Tuning a minibinder against a DUF2508 protein

The target is a DUF2508 domain-containing protein from Eubacteriales.

Target sequence: MESVLKLLQRTDCAAEKKEVEKEKLLSEIKHISRMLAYNECWFQTECDSDLIDACIYQREELQARYRYLMGLAKQYGVSCAAF

Starting binder: GEQQLAKYRRFYLHVIRVVVRSSAVRREARRMVEELSLDQLVRAKAAFDELLQGGHVSDEAIVEFFEAAMRDPSEEELAEVVRELRRRQ

Backbone model:
């Protein structure tokens, strides 16, 4: 079983590279998701109007990054499926 | 209370300014946010965040979201609206 898996990995270098990039991308999405969760806790507890503004701007920035990364993840997934 | 209402309205109005393309839609969305109660705004926030996270959001989806929120749905009903809106994106 393990030997077959190693052989498959060795014979498909391009697919392996794309899989590694996909895994890295998914890790970044997970990181941003955790930052969004933390930002929600901040929003719930924050009372200062200037810090509320800062919290909202941080959330907007994180959500924009999240949308971008999700778009790339869909692109990588579709590309992998095509092979 | 009044501080909480201002906090939630500020959040929604900031997002509308960034996301909505049409000035007419932006004005309509602003009116709907200002018409919603604090309880409605609080209840809707998780679903609204989910809508924003799912990809590009059309002006029409924003209007449909707030129209749904104004009908005083449960959190689960609003989450279902978001899932449908995301499917159409």
């Amino acid at each position: 079983m393990e030997s077959v898996l190693k052989l498959l990995q060795r014979t498909d270098c391009a697919a392996e590279k794309k899989e590694v990039e996909k895994e890295k991308l998914l890790s970044e999405i997970k990181h941003i998701s955790r930052m969004l969760a933390y930002n929600e806790c901040w929003f719930q507890t924050e009372c200062d109007s200037d810090l509320i503004d800062a919290c909202i701007y941080q959330r907007e920035e994180l959500q924009a990054r999240y949308r971008y990364l999700m778009g790339l993840a869909k692109q990588y997934g579709v590309s992998c499926a095509a092979f | 209370g009044e501080q909480q209402l201002a906090k939630y309205r500020r959040f929604y109005l900031h997002v509308i300014r960034v996301v909505v393309r049409s000035s007419a839609v932006r004005r309509e969305a602003r009116r709907m946010v200002e018409e919603l109660s604090l309880d409605q705004l609080v209840r809707a926030k998780a679903a609204f965040d989910e809508l924003l996270q799912g990809g590009h959001v059309s002006d029409e989806a924003i209007v449909e979201f707030f129209e749904a929120a104004m009908r005083d749905p449960s959190e689960e009903e609003l989450a279902e609206v978001v899932r449908e809106l995301r499917r159409r994106q």

Every structure and every verdict on binding here is computed, not measured.

Round 1 changes the binder's Arg10 to Gln, His14 to Asp, Val18 to Lys and Asp49 to Trp. The set is predicted to impair binding severely, and no reliable pose emerges. In the template, the best design so far, Arg10 and Asp49 form salt bridges with the target's Asp53 and Arg59, while His14 rests on its Ile56 and Tyr57. Neither Gln nor Trp carries the charge those bridges need, a plausible part of the cost.

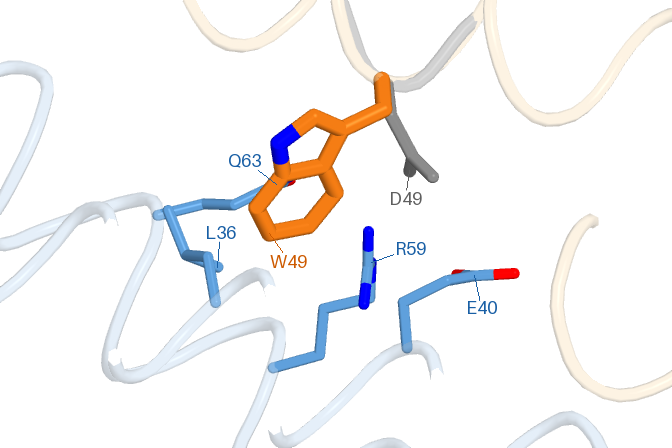
Asp49 to Trp overlaid on the template pose near target Glu40, Arg59 and Gln63, with the old side chain gray, the new one orange and target residues blue. In every panel, a dashed line is a polar contact in that particular model; the text follows the consensus of the predictions, so the two can differ.

Round 2 tries Tyr8 to Gln, Phe11 to Leu and Asp49 to Met. It comes out far behind in the prediction, without a dependable pose. Both rings sit on the binder's first helix and press against the target's Phe43, and Tyr8 also hydrogen bonds to target Gln44. Losing them along with a salt bridge may be too much at once.

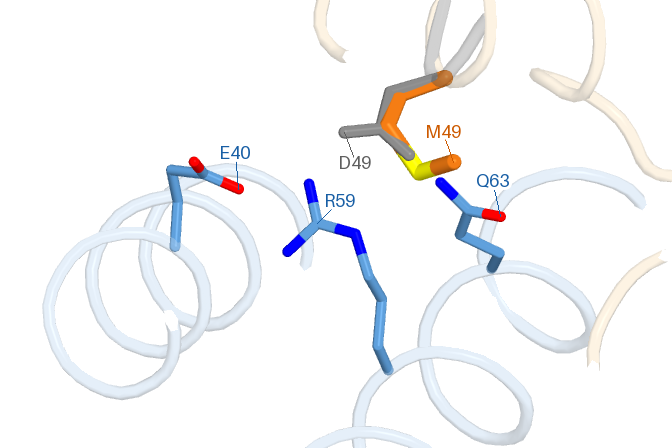
Asp49 to Met overlaid on the template pose, beside target Glu40, Arg59 and Gln63.

In round 3, Lys7 to Val and Gly55 to Ala are expected to reduce affinity sharply. The model cannot place this binder with confidence. Lys7 normally lies along the target's Phe43 and Ile52 and hydrogen bonds to the backbone of Phe43 and Glu46. Valine is short and has no side-chain donor. Gly55, in a binder loop, only grazes target Arg67.

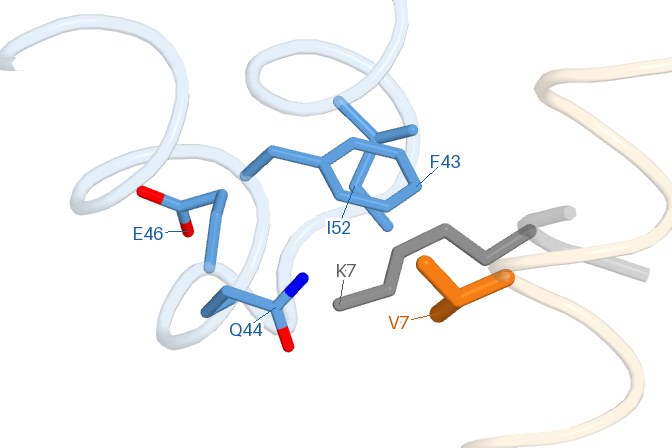
Lys7 to Val, with target Phe43, Gln44, Glu46 and Ile52.

Round 4 pairs Asp49 to Glu with Gln53 to Val, and predicted binding is essentially unchanged. On the binder's third helix, Glu49 keeps the bridge to target Arg59 and adds a hydrogen bond to Gln63, but remains near the like-charged Glu40. Val53 covers target Gln63 and Tyr66 as glutamine did. The template stays as it is.

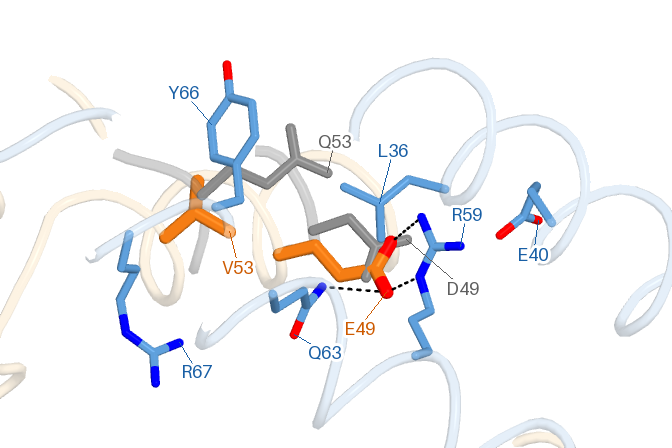
Asp49 to Glu and Gln53 to Val, with target Arg59, Gln63 and Tyr66.

Round 5 combines Tyr8 to Leu, Asp49 to Tyr and Leu52 to Phe. These are predicted to destabilize the complex greatly, leaving its arrangement uncertain. Leu8 cannot hydrogen bond to target Gln44, Tyr49 has no charge for Arg59, and Phe52 adds bulk where leucine met target Gln63. Any of these could contribute.

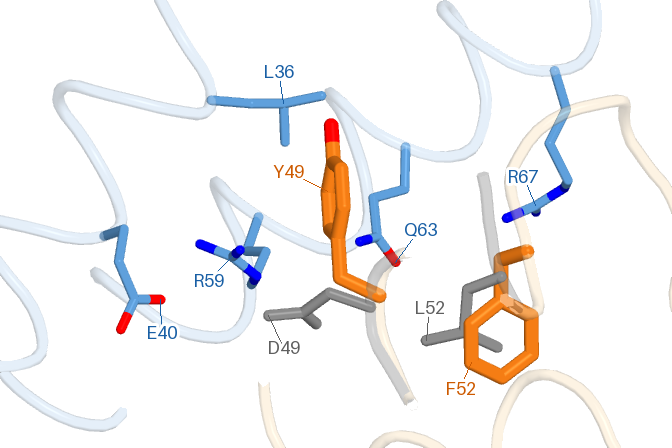
Asp49 to Tyr and Leu52 to Phe overlaid on the template pose, near target Arg59, Gln63 and Arg67.

With Lys7 to Tyr and Lys45 to Leu, round 6 falls far behind in the prediction. Again there is no trustworthy pose. Lys45, on the third helix, leans on the target's Phe43 and pairs with its Glu40. Both replacements offer hydrophobic surface, but neither has the charged tip of lysine.

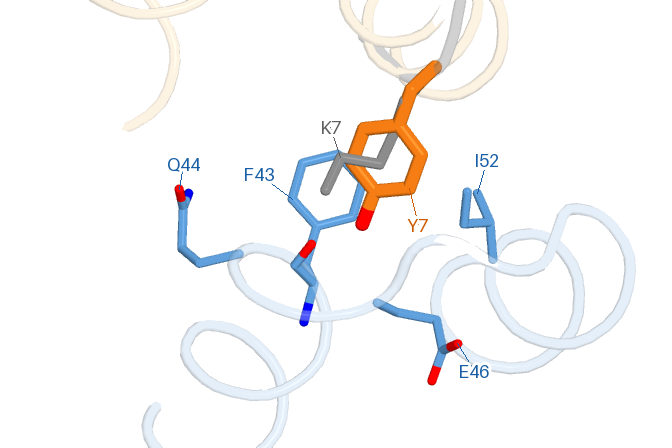
Lys7 to Tyr overlaid on the template pose, among target Phe43, Gln44, Glu46 and Ile52.

Round 7 brings Tyr8 to Gln, Lys45 to Glu, Gln53 to Trp and Gly55 to Asp. Affinity is expected to drop steeply, and the docking is unreliable. In the original arrangement, Glu45 would face the target's Glu40, turning attraction into repulsion, though the other mutations may matter as much.

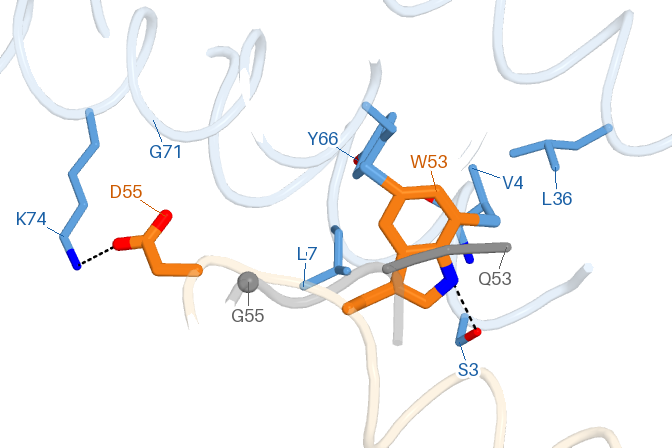
Gln53 to Trp and Gly55 to Asp, with target residues including Leu36, Tyr66 and Lys74.

Round 8 changes Lys7 to Glu, Phe11 to Leu and Gly55 to Pro, which is predicted to impair binding badly. No convincing pose is found. A carboxylate is a poor partner for the target backbone carbonyls that lysine can donate to, and proline may constrain the binder's loop.

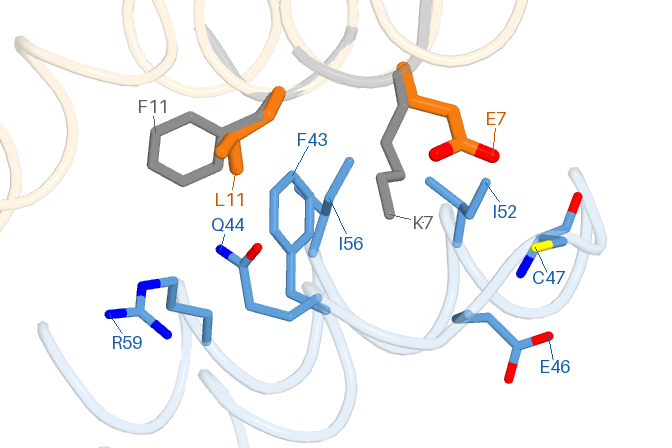
Lys7 to Glu and Phe11 to Leu overlaid on the template pose, near target Phe43, Glu46 and Ile56.

In round 9, Lys7 to Tyr, Arg17 to Gln and Leu52 to Lys come out far behind in the prediction. The binder's placement is uncertain. Arg17 had no lasting target contact to lose, so suspicion falls on Lys7 and on the new positive charge near target Arg67.

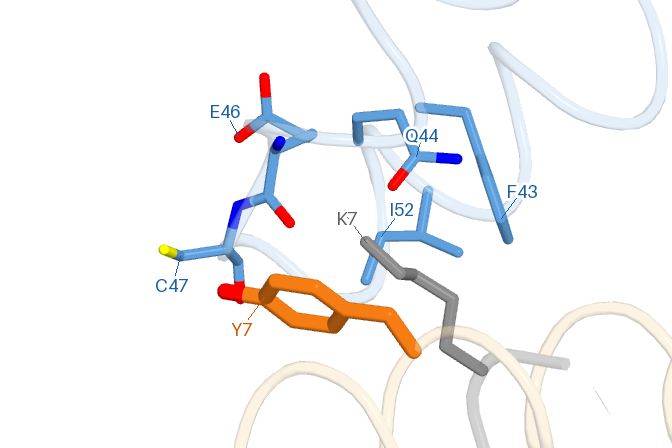
Lys7 to Tyr, with target Phe43, Gln44, Glu46 and Ile52.

Round 10 makes Phe11 to Leu and Glu50 to Tyr, and the pair is predicted to improve binding. Leu11 keeps the packing against target Phe43 and Ile56 and also reaches Arg59. The binder's Val15 now meets target Glu60, while its Gln53 leaves Gln63. Position 50 has no steady target contact before or after, so its role is unexplained. Leu11 is evidently tolerated, which suggests that its companions caused the setbacks in rounds 2 and 8. Both mutations enter the template.

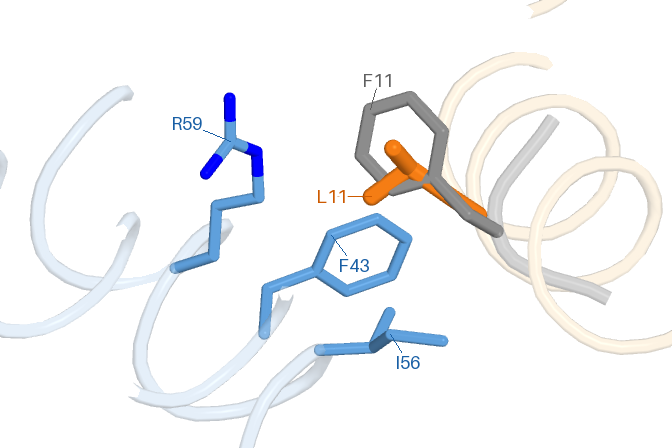
Phe11 to Leu, with target Phe43, Ile56 and Arg59.

Round 11 introduces Lys45 to Met and Gln53 to Phe. They are expected to reduce affinity substantially. Met45 still touches target Phe43 and removes a like-charge clash with Arg59, but gives up the bridge to Glu40. Phe53 trades target Tyr66 for Gln63, and the binder's Val15 and Leu52 lose their packing. The bridge may be worth more than the repulsion that accompanies it.

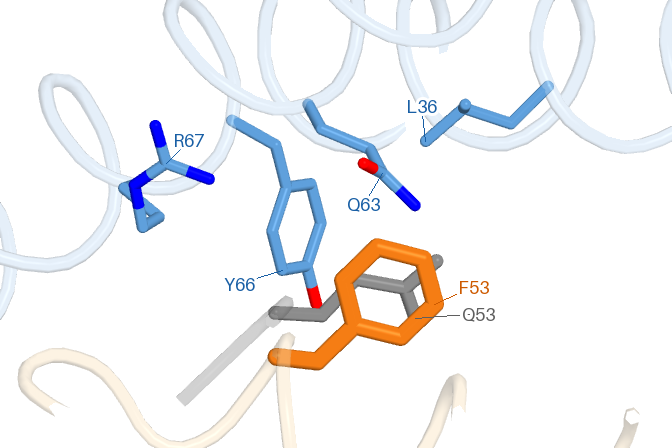
Gln53 to Phe, with target Gln63, Tyr66 and Arg67.

For round 12, Asp49 to Glu, Leu52 to Phe and Gly55 to Tyr are predicted to destabilize the complex markedly. Glu49 holds target Arg59 but lacks the hydrogen bond Asp49 makes to Gln63 in this template. Phe52 loses leucine's packing on Gln63 and its backbone hydrogen bond to target Arg67, and Tyr55 merely brushes the surface. Since Glu49 was part of a neutral pair in round 4, the rings are likelier culprits.

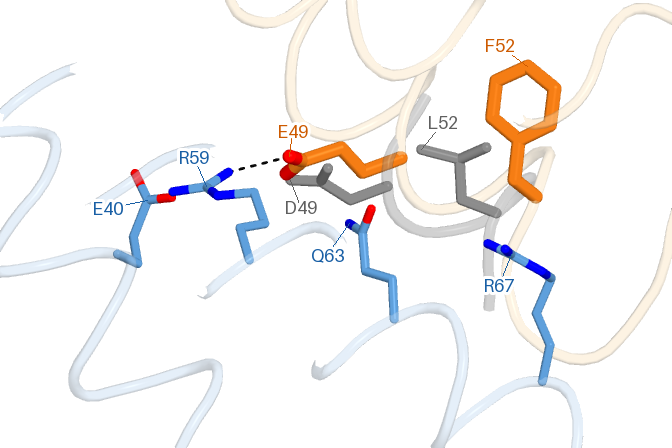
Asp49 to Glu and Leu52 to Phe, with target Glu40, Arg59, Gln63 and Arg67.

Round 13 tests Lys7 to Leu, Asp49 to Ser and Leu52 to Lys. The variant trails by a wide margin in the prediction and has no settled pose. Leucine can mimic the greasy stem of Lys7 but not its hydrogen bonds, and serine cannot form a salt bridge with target Arg59.

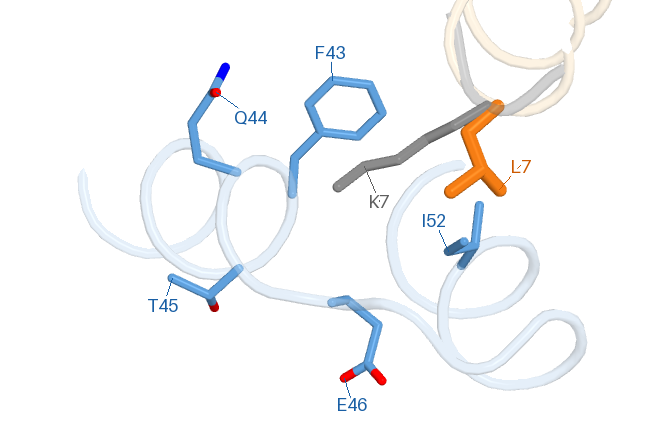
Lys7 to Leu overlaid on the template pose, near target Phe43, Glu46 and Ile52.

In round 14, Lys45 to Ile, Asp49 to Gly and Leu52 to Trp are predicted to impair binding heavily. Ile45 and Gly49 all but lose touch with the target, so the bridges to its Glu40 and Arg59 both vanish. Trp52 lies against target Arg67, and the binder's His14 and Val18 pick up Glu60, apparently too little to compensate.

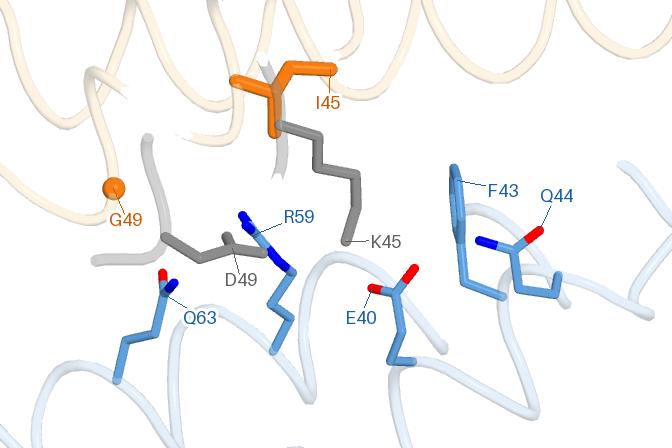
Lys45 to Ile and Asp49 to Gly, with target Glu40, Phe43 and Arg59.

Round 15 changes Tyr8 to Arg, Asp49 to His and Gln53 to Trp. A large loss of affinity is expected, and the model finds no reliable fit. As in rounds 2 and 5, the binder gives up both the Tyr8 ring on target Phe43 and the acid facing Arg59, so their effects cannot be separated.

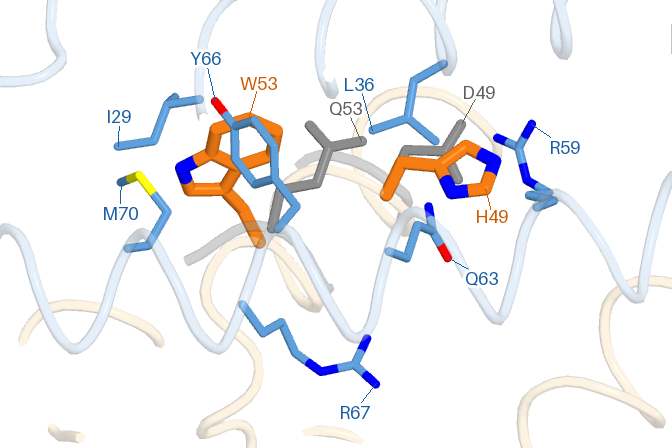
Asp49 to His and Gln53 to Trp overlaid on the template pose, near target Arg59, Gln63 and Tyr66.

Round 16 combines Lys7 to Ile, His14 to Glu and Gln53 to Ser, and comes out far behind in the prediction. The pose is again uncertain. Isoleucine cannot supply the hydrogen bonds of Lys7 to the target's backbone, and Glu14 brings negative charge to a helix face that meets target Asp53 and Glu60.

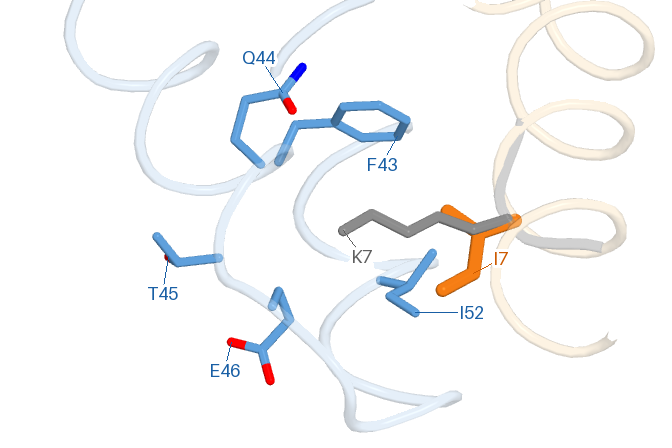
Lys7 to Ile overlaid on the template pose, near target Phe43, Glu46 and Ile52.

Round 17 makes Leu11 to Tyr, Ala44 to Gly and Gly55 to Val. Together they are predicted to stabilize the complex. Tyr11 covers the same target residues as leucine, Phe43, Ile56 and Arg59, perhaps more fully. Val55 settles on target Met70 and Gly71, where glycine offered little, and position 44 stays out of contact. The binder's Val18 takes over from Val15 at target Glu60, and its Gln53 hydrogen bonds to Gln63 as Leu52 lets go. No single mutation can take the credit, and all join the template.

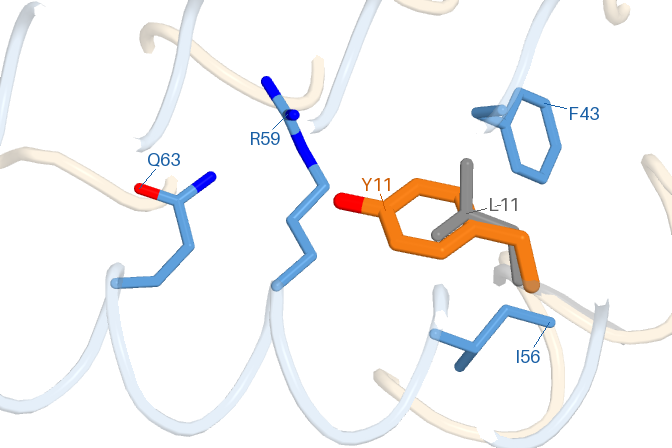
Leu11 to Tyr, with target Phe43, Ile56, Arg59 and Gln63.

In round 18, Arg10 to Lys, Val19 to His, Gln53 to Ala and His56 to Gln are expected to enhance affinity. Lys10 preserves the contacts with target Asp53 and Ile56 and adds a hydrogen bond to Ser49. His19 packs against and hydrogen bonds to target Glu60, which valine hardly reached. Ala53 retains only target Tyr66, and Gln56 skims Arg67. The new polar contacts may outweigh the losses, which include Tyr8's bond to target Gln44 and Val55's packing on Met70. This becomes the template.

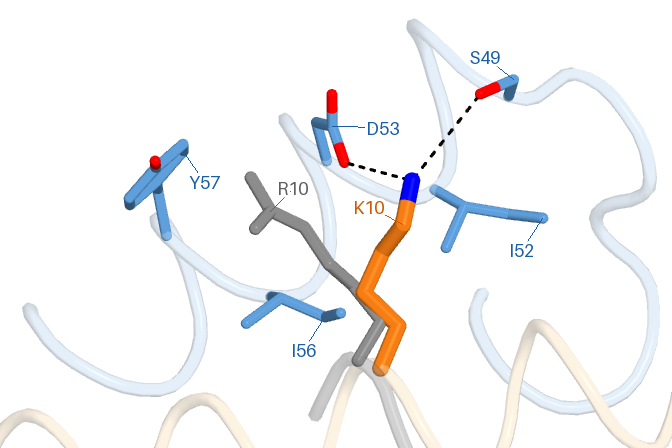
Arg10 to Lys, with target Ser49, Asp53 and Ile56.

Round 19 tries His14 to Glu, Val18 to Ile and Asp49 to Asn, and is predicted to impair binding greatly. Glu14 keeps its packing and gains a hydrogen bond to target Tyr57, Ile18 meets target Glu60, and Tyr8 regains Gln44. Asn49, however, touches target Arg59 without a salt bridge. That loss, or an extra acid near an acidic target surface, could outweigh the gains.

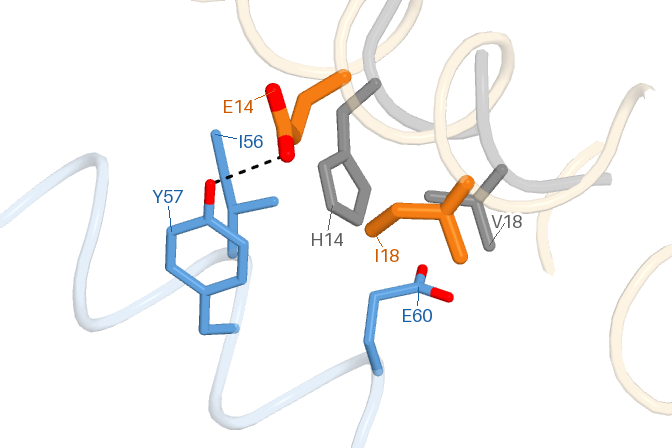
His14 to Glu and Val18 to Ile, with target Ile56, Tyr57 and Glu60.

The best design is the round 18 template, which carries the mutations of rounds 10, 17 and 18. It is predicted to bind far better than the start, with a confidently modelled interface.

Final binder: GEQQLAKYRKYYLHVIRVHVRSSAVRREARRMVEELSLDQLVRGKAAFDYLLAGVQVSDEAIVEFFEAAMRDPSEEELAEVVRELRRRQ

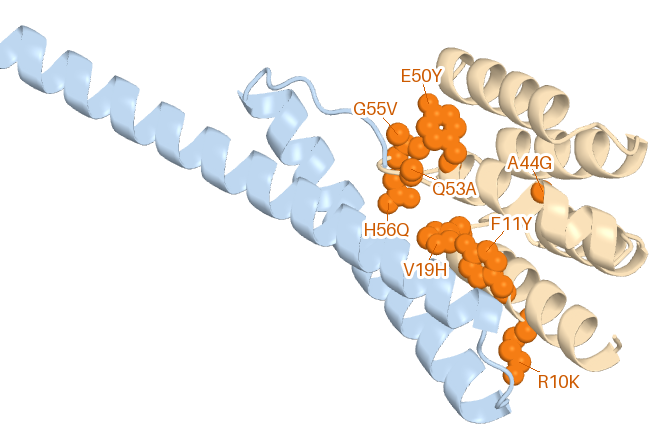
The final complex, with the target pale blue, the binder pale orange and side chains that differ from the start as orange spheres.

The predictions favor a binder that covers the target's Phe43 and Ile56 and surrounds that patch with matched polar groups. On the first helix, that means Lys7 reaching the target's backbone around Glu46, Tyr8 on Phe43, and a sizable hydrophobic residue at 11, with tyrosine in the best design. It also means a positive charge at 10 for target Asp53, His14 against Ile56 and Tyr57, and a hydrogen-bonding partner such as His19 for Glu60.

On the third helix, the predictions favor Lys45 for target Glu40 and an acid at 49 for Arg59, despite the like charges nearby. The following loop accepts small side chains, such as Ala53 on target Tyr66 and Val55. What to avoid is less certain, because mutations always came in groups. Still, every variant that replaced the binder's Lys7, Tyr8, Lys45 or Leu52, removed the charge at 49, put an acid at 14, or placed an aromatic ring at 53 or 55 fell far behind in the prediction.